# Antibody substitutions against the PLAT domain of pancreatic lipase-related protein 2

The target was the PLAT domain of human pancreatic lipase-related protein 2: WRYKISVTLSGKEKVNGYIRIALYGSNENSKQYEIFKGSLKPDASHTCAIDVDFNVGKIQKVKFLWNKRGINLSEPKLGASQITVQSGEDGTEYNFCSSDTVEENVLQSLYPC

Starting Fv, with each chain numbered sequentially: VH: QVQLQESGPGLVKPSETLSLTCTVSGFTISDDYWHWVRQAPGKGLEWLGVIDYRGSALYNTPFTSRLTISVDTSKNQFSLKLSSVTAADTAVYYCAREYDGPFAHWGQGTLVTVSS VL: EIVLTQSPDFQSVTPKEKVTITCRASQSVGDDVHWYQQKPDQSPKLLIKHADKLHSGIPSRFSGSGSGTDFTLTINSLEAEDAATYYCQQIENNRATFGQGTKLEIK

Here is the predicted structure of the unmutated complex.
């Protein structure tokens, strides 16, 4: 089951690292999927398609995770301000929002907006 | 087009301080990381350290007592000073720009010879 | 400290042959290995980033693979201009390390 995910980042500074998303659905929750690895800039958007082995159902929330990679000369906080998910099965588009930023390796929950 | 150019004295006496400047053109020193790398004649590449636009720097362990990297954003330059040099510090010195891990842009290098 | 060990140190090769160079990390570095080509009296040139991504403008005869501790640079159908020294690099935990280099010469 294919889902197209777009993540819009928030924070105060660039981070070298990667971001992961898990889908939380009415049927079942997905594992974490890597969406982007590289330069994580505030206000940048990253789009990725993922293939989940099952239909998650109606998507009720998403969880965002990021980790540092390579060289980072500061201890930044990063977040996702918006995540959109489009189901490849029926084209349904979901929007999730948050105003939070989190430290590396701290799960951020985003809810429907 | 990003360009980096090393400049400084090509000959330094033992026990003195080696001083080099990297001038960046076609890009402003900002979000990226700025590195110094050297290569002794006939030898491999050796990473020296890194700096960002705020002046935050990290040095490779063997150089922590002798190496200083600095940045001058108003001149779009970053610099290297290596104190108490010996013949072992004779090398080609490169500056490099890092974006997202790899060093995609390098200066052409400058040979510094340490000789009495 | 992470040590990168390349193999071989030196290889003499015939044009159009397939060449494989290995890089072994002393501990896992994920896919954060990059490959550079350096010709005599020139600056290093980025070939492969993040283990297997071809850098812009690099010929498709170059490829990379690996993750964790074992990485490979492959040159399919070697050309005479590929005579150079090749370096792997890792960047992890706020440190950069280069392998010792692999010199390729043309027979």
């Amino acid at each position: 089951w294919r889902y197209k995910i777009s993540v819009t980042l928030s924070g105060k500074e660039k981070v070298n690292g990667y971001i992961r998303i898990a889908l939380y659905g009415s049927n079942e929750n997905s594992k974490q999927y890597e969406i982007f690895k590289g330069s994580l800039k505030p206000d940048a958007s990253h789009t990725c398609a993922i293939d989940v082995d099952f239909n998650v159902g109606k998507i009720q929330k998403v969880k965002f995770l990021w980790n540092k990679r390579g060289i980072n000369l500061s201890e930044p906080k990063l977040g996702a301000s918006q995540i959109t998910v489009q189901s490849g099965e029926d084209g349904t588009e979901y929007n999730f929002c948050s105003s939070d930023t989190v430290e590396e390796n701290v799960l951020q929950s985003l809810y429907p907006c | 087009q990003v360009q980096l150019q090393e400049s400084g004295p090509g000959l330094v006496k033992p026990s003195e301080t080696l001083s080099l400047t990297c001038t960046v053109s076609g890009f402003t020193i900002s979000d990226d990381y700025w590195h110094w790398v050297r290569q002794a004649p006939g030898k491999g590449l050796e990473w020296l350290g890194v700096i960002d636009y705020r002046g935050s720097a990290l040095y490779n362990t063997p150089f922590t007592s002798r190496l200083t990297i600095s940045v001058d954003t108003s001149k779009n330059q970053f610099s290297l000073k290596l104190s108490s040099v010996t013949a072992a510090d004779t090398a080609v010195y490169y500056c490099a720009r890092e974006y997202d891990g790899p060093f995609a842009h390098w200066g052409q290098g400058t040979l510094v010879t340490v000789s009495s | 400290e992470i040590v990168l060990t390349q193999s071989p140190d030196f290889q003499s090769v015939t044009p159009k042959e397939k060449v494989t160079i290995t890089c072994r990390a002393s501990q896992s570095v994920g896919d954060d290995v990059h490959w550079y080509q350096q010709k005599p009296d020139q600056s290093p040139k980025l070939l492969i980033k993040h283990a297997d991504k071809l850098h812009s403008g690099i010929p498709s005869r170059f490829s990379g693979s690996g993750s964790g501790t074992d990485f490979t640079l492959t040159i399919n159908s070697l050309e005479a201009e590929d005579a150079a020294t090749y370096y792997c690099q890792q960047i992890e935990n706020n440190r950069a390390t280069f392998g010792q280099g692999t010199k390729l010469e043309i027979k």

All structures and effects described here came from computation, and none was measured in an experiment.

## Around the target's R69–L73 loop

The first mutant was heavy S56W, at a CDR-H2 serine that rested against target L73. With this substitution, predicted affinity fell. The tryptophan still met L73, and a few contacts appeared elsewhere, so the contacts did not explain the loss.

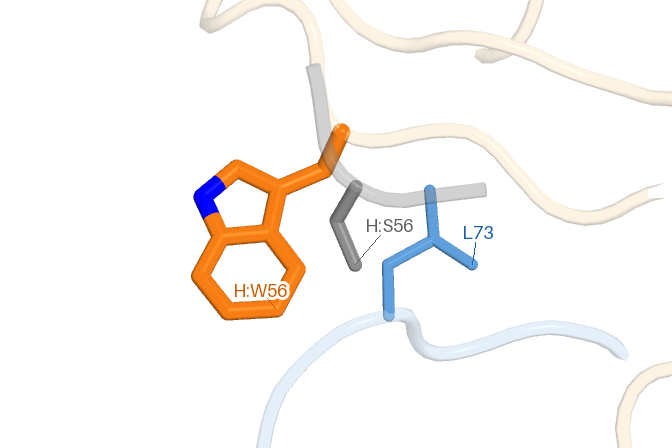
Heavy S56W beside target L73, with the old side chain in gray, the new one in orange and the target in blue. Here and below, any dashes link polar atoms that lie close in one sampled model; the text goes by what most predictions agree on, which may be fewer bonds.

Light I91Q/N94Q changed two CDR-L3 residues. The isoleucine had lain against target G70 and I71, and the asparagine had hydrogen-bonded to the backbone of target G70 and N72. In the prediction, this was a setback. The antibody could not be placed reliably, leaving no new contacts to interpret.

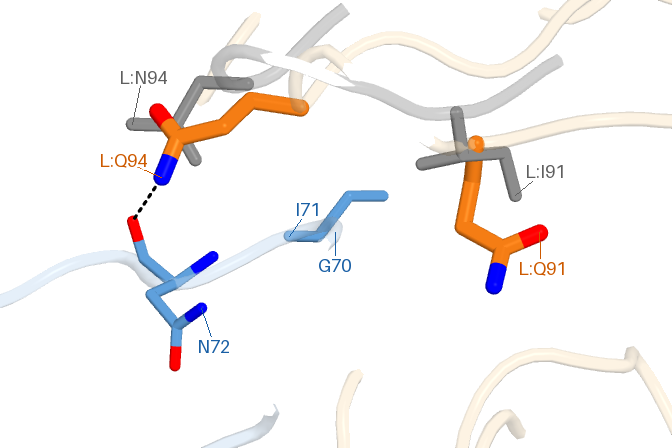
Light I91Q/N94Q with target G70, I71 and N72.

Heavy L58V came with light D32Q/N93F. The leucine had touched target L73, the aspartate had formed a salt bridge with target R69, and the asparagine had grazed target G70. This mutant was predicted to stick better than the starting design and became the baseline. Heavy V58 kept L73, light Q32 touched R69 without the bridge, and light F93 remained peripheral. Light D31 picked up a bridge to R69, possibly compensating, but no single substitution could be credited.

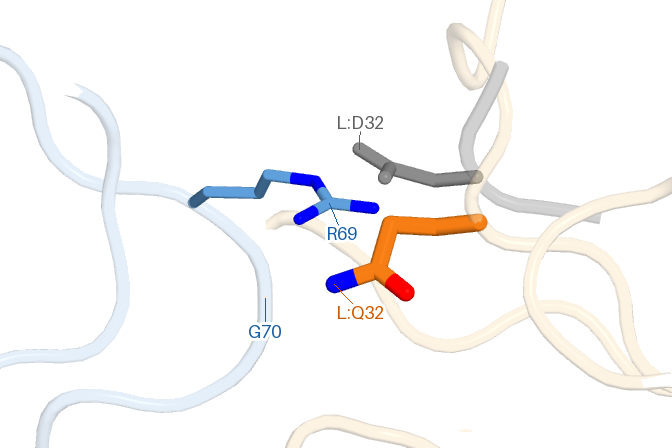
Light D32Q with target R69 and G70.

## The heavy-chain loops and their light-chain neighbours

Heavy D32W/D100N removed two acids. The first had only brushed target K14, while the second had touched target G38 and bonded to the backbone of target S39. Modelled affinity dropped sharply. The tryptophan found no lasting partner, the asparagine kept only G38, and heavy Y33 lost its hydrogen bond to target L73. The added bulk may have disturbed that neighbouring tyrosine.

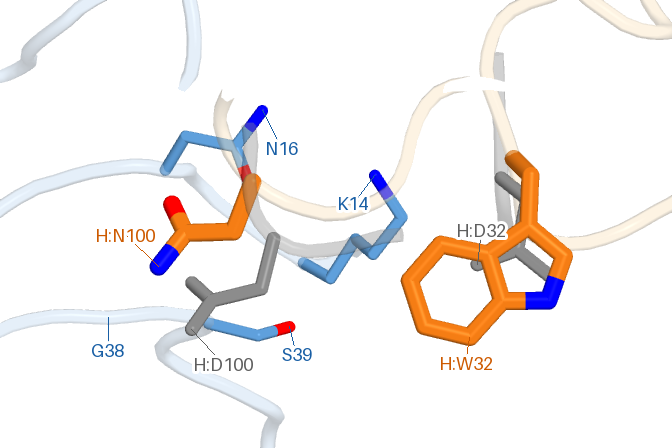
Heavy D32W/D100N with target K14, N16, G38 and S39.

Heavy R54E was paired with light E92Y. The arginine had bridged to target E13, and the glutamate had bonded to the backbone of target G70. The computed result was a major setback, with no dependable binding geometry. Placing an acid near E13 could have caused repulsion, though the light-chain change might have mattered as much.

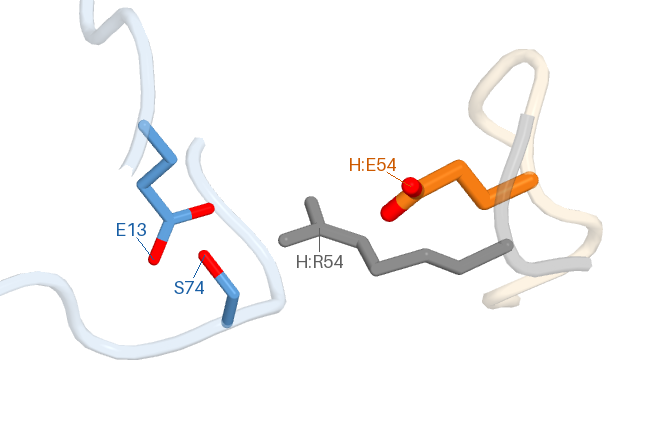
Heavy R54E with target E13 and S74.

Next came heavy Y33S with light D31S/N94L. The tyrosine had covered target I71 and L73 and bonded to the L73 backbone. Light D31 had bridged to target K37 and R69, and light N94 had held target G70 through N72. The mutant was expected to bind far worse than the baseline. Its placement was uncertain, plausibly because several anchors went at once.

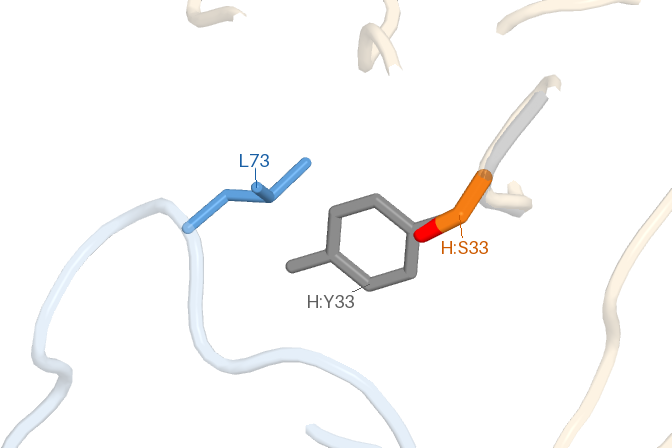
Heavy Y33S near target L73, with the old binder laid onto the new pose.

Heavy Y33H/R54Y replaced the same tyrosine, along with the arginine that paired with target E13. Predicted affinity probably fell. The histidine kept target I71 but lost both interactions with target L73, and the new tyrosine made no consistent contact. Either loss could have contributed.

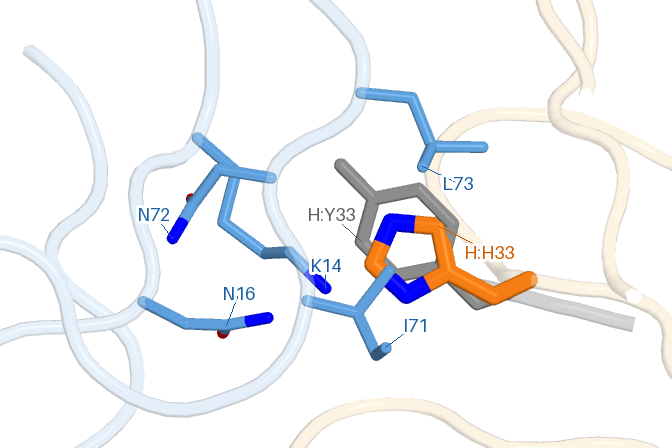
Heavy Y33H with target K14, N16, I71, N72 and L73.

## CDR-L3 beside target G70

Light F93D replaced a phenylalanine that only skimmed target G70. The prediction was a setback. The aspartate gained a main-chain hydrogen bond with G70, but heavy D31 lost its bond to target K14, and heavy V50 and D100 changed packing partners. The local gain was perhaps outweighed by shifts across the interface.

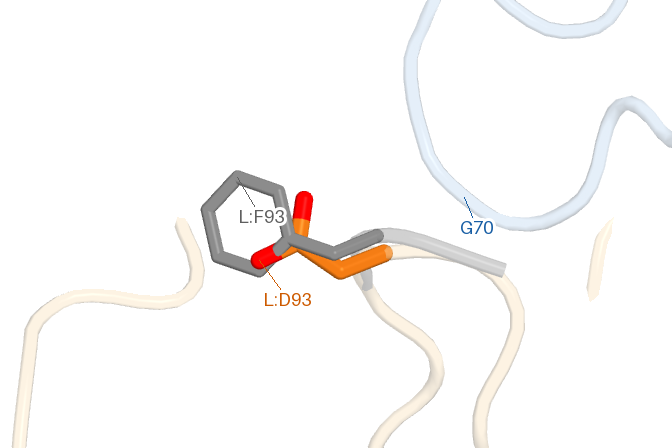
Light F93D with target G70.

Heavy G101M accompanied light N94E/R95T. The glycine had lacked a stable contact, the asparagine had held target G70 through N72, and the arginine had just reached target I71. This mutant was modelled to stick slightly worse than the baseline. The methionine settled against target N16 and G38, the glutamate lost both of the asparagine's hydrogen bonds, and the threonine stayed marginal. New packing may have partly offset the lost bonds.

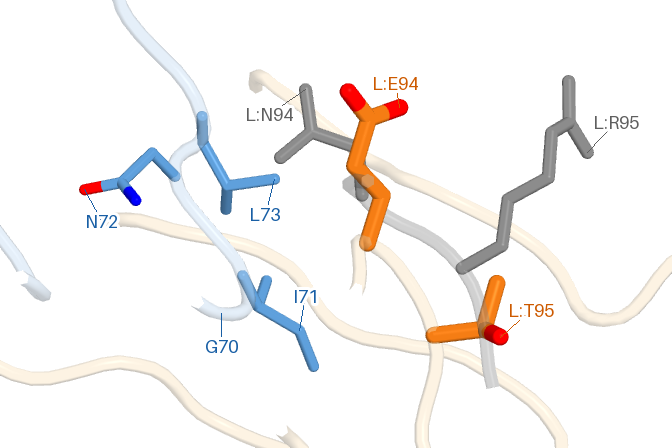
Light N94E/R95T with target G70 through L73.

## CDR-H1 and CDR-H2 around target L73

Heavy D31E/Y33T was combined with light H50K. Heavy D31 had touched and bonded to target K14, heavy Y33 had engaged target I71 and L73, and light H50 had grazed target R69. Computed affinity went down. The glutamate kept the K14 bond and bridged to target K41, while the lysine only brushed target K37 and G38. The threonine retained just I71, and heavy V58 also left L73, suggesting that uncovering this leucine was costly.

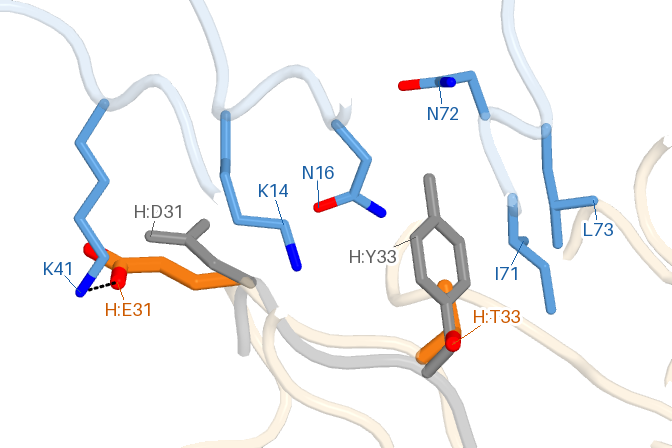
Heavy D31E/Y33T with target K14, N16, K41 and I71 through L73.

Heavy S56R with light I91Q changed residues that rested on target L73 and I71, respectively. The prediction was a slight improvement, and this became the baseline. The arginine bridged to target E13 while lying along target L73 and S74. The glutamine kept I71, although light N94 lost its main-chain bond to target G70. Arginine's long stem and charged tip plausibly suited a leucine beside an acid better than tryptophan had, but its effect was not isolated.

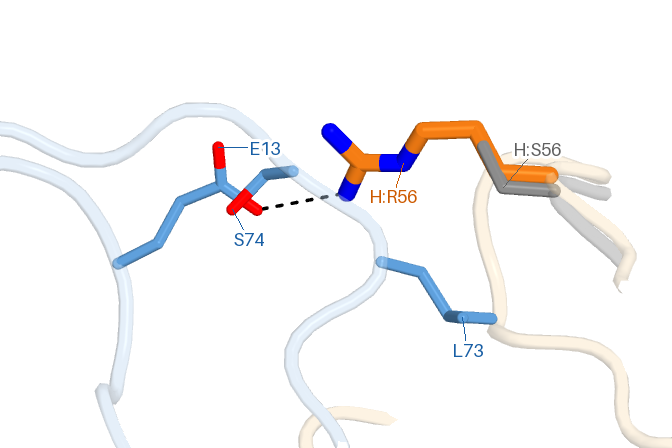
Heavy S56R with target E13, L73 and S74.

## Polar contacts on both chains

Light Q32D/N94L restored an aspartate where glutamine had touched target R69, and replaced the asparagine that now bonded to the target N72 backbone and touched target L73. The mutant was predicted to hold on far worse than the baseline. No trustworthy arrangement emerged, though leucine's inability to make side-chain hydrogen bonds was one possible cause.

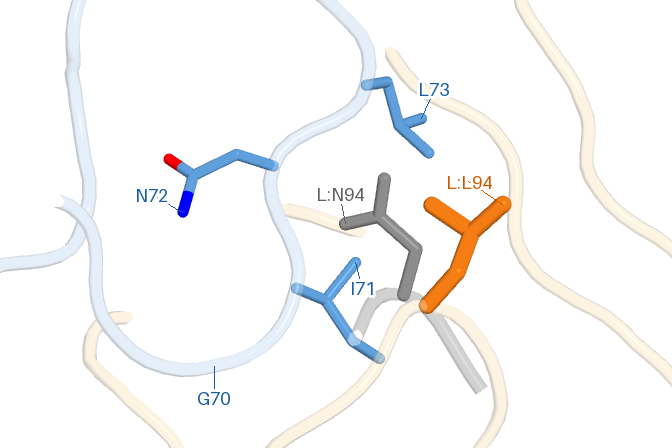
Light N94L with target G70 through L73.

Light Q32D was then tried alone, at the same contact with target R69. Predicted affinity stayed about where it was, and the baseline kept its glutamine. The aspartate regained its bridge to R69 while heavy D100 lost its own, so the acids may simply have traded roles. This pointed to light N94L as the main liability in the preceding pair.

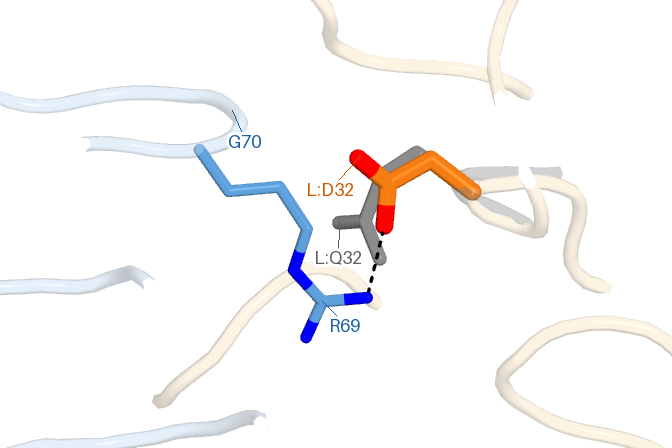
Light Q32D with target R69 and G70.

Light Q91L/E92Y/N94Q altered three CDR-L3 contacts: with target I71, with the target G70 backbone, and with target N72 and L73. In the calculation, this was a severe setback. The binding mode was unresolved, possibly because two hydrogen-bonding residues had changed together.

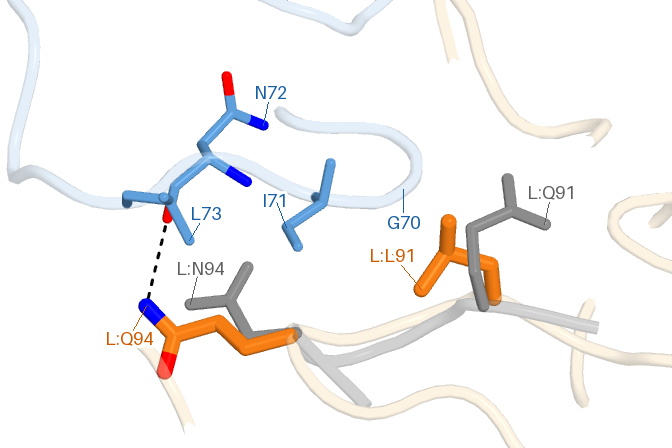
Light Q91L/N94Q with target G70 through L73.

Heavy D32Q/V50T came with light N94H. The aspartate had skimmed target K14, the valine had leaned on target L73, and the asparagine had engaged target N72 and L73. Expected binding was much weaker than the baseline's. The antibody's position was too uncertain to show which substitution was responsible.

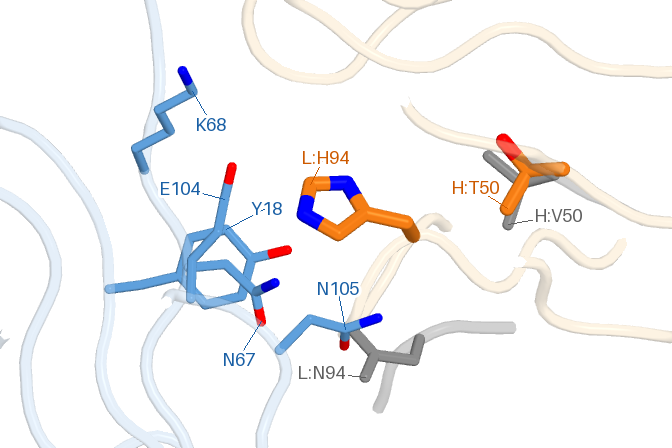
Light N94H and heavy V50T with target Y18, N67, K68, E104 and N105, the old binder laid onto the new pose.

Heavy D31Y/H35V replaced an aspartate that bonded to target K14 and bridged to target K41, plus a histidine at the fringe of target I71. Modelled affinity declined. The tyrosine lay against target E13 instead, the valine had no regular partner, and salt bridges to target R69 disappeared. Removing an acid from beside two lysines was a likely contributor.

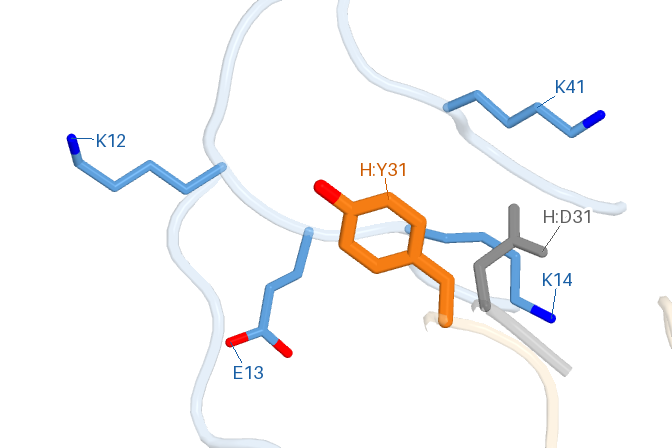
Heavy D31Y with target K12, E13, K14 and K41.

## The CDR3 loops

Light E92Y/F93D/N94Q changed the glutamate bonded to target G70, the phenylalanine grazing it, and the asparagine holding target N72 and L73. The predicted outcome was a large setback. The tyrosine and aspartate made only glancing contacts, and the glutamine touched target I71 without bonding to N72. Heavy D31 also lost target K14 and K41, suggesting that these CDR-L3 residues had helped position the whole Fv.

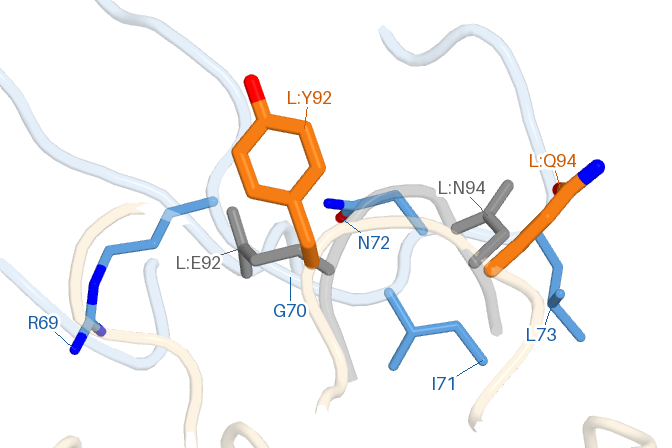
Light E92Y/N94Q with target R69 through L73.

Heavy D100Y replaced a CDR-H3 aspartate that touched target G38 and bridged to target R69. The mutant was predicted to stick better than the baseline and was kept. The ring spread across target N16, K37 and G38. Light E92 took up R69 as light D31 and Q32 let go, light N94 regained its bond to target G70, and heavy D32 bridged to target K14. Broader packing likely helped, with another acid available to satisfy R69.

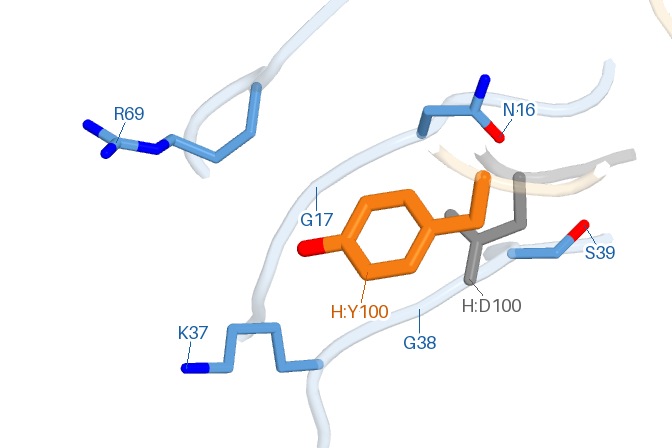
Heavy D100Y with target N16, G17, K37, G38, S39 and R69.

## The whole interface

The best design carried heavy S56R/L58V/D100Y and light D32Q/I91Q/N93F. It was predicted to bind far better than the start, with moderate confidence in the modelled interface.

Its sequence was: VH: QVQLQESGPGLVKPSETLSLTCTVSGFTISDDYWHWVRQAPGKGLEWLGVIDYRGRAVYNTPFTSRLTISVDTSKNQFSLKLSSVTAADTAVYYCAREYYGPFAHWGQGTLVTVSS VL: EIVLTQSPDFQSVTPKEKVTITCRASQSVGDQVHWYQQKPDQSPKLLIKHADKLHSGIPSRFSGSGSGTDFTLTINSLEAEDAATYYCQQQEFNRATFGQGTKLEIK

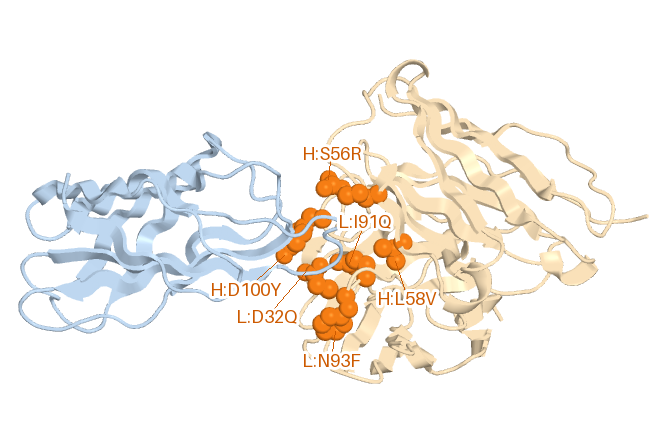
The final complex, with the target in pale blue, the binder in pale orange and the side chains that differ from the start as orange spheres.

The predictions favored a binder that covered target I71 and L73 while hydrogen-bonding to that loop's backbone. This meant tyrosine at heavy 33, valines at heavy 50 and 58, glutamate at light 92 and asparagine at light 94. Every mutant replacing heavy Y33, light E92 or light N94 appeared to lose ground, although each also carried other substitutions.

Around that core, the models favored complementary charges: acids at heavy 31 and 32 for target K14 and K41, and at light 31 and 92 for target K37 and R69, with arginine at heavy 56 for target E13. Light 32 accepted either glutamine or aspartate. The clearest single predicted gain was an aromatic ring at heavy 100, over target N16, K37 and G38.

The predictions argued against tryptophan at heavy 56 and aspartate at light 93, each tested alone. They also disfavored combinations that put aromatics in place of the CDR-H1 acids, removed heavy R54, or gave up hydrogen bonds to the backbone of target G70 through L73.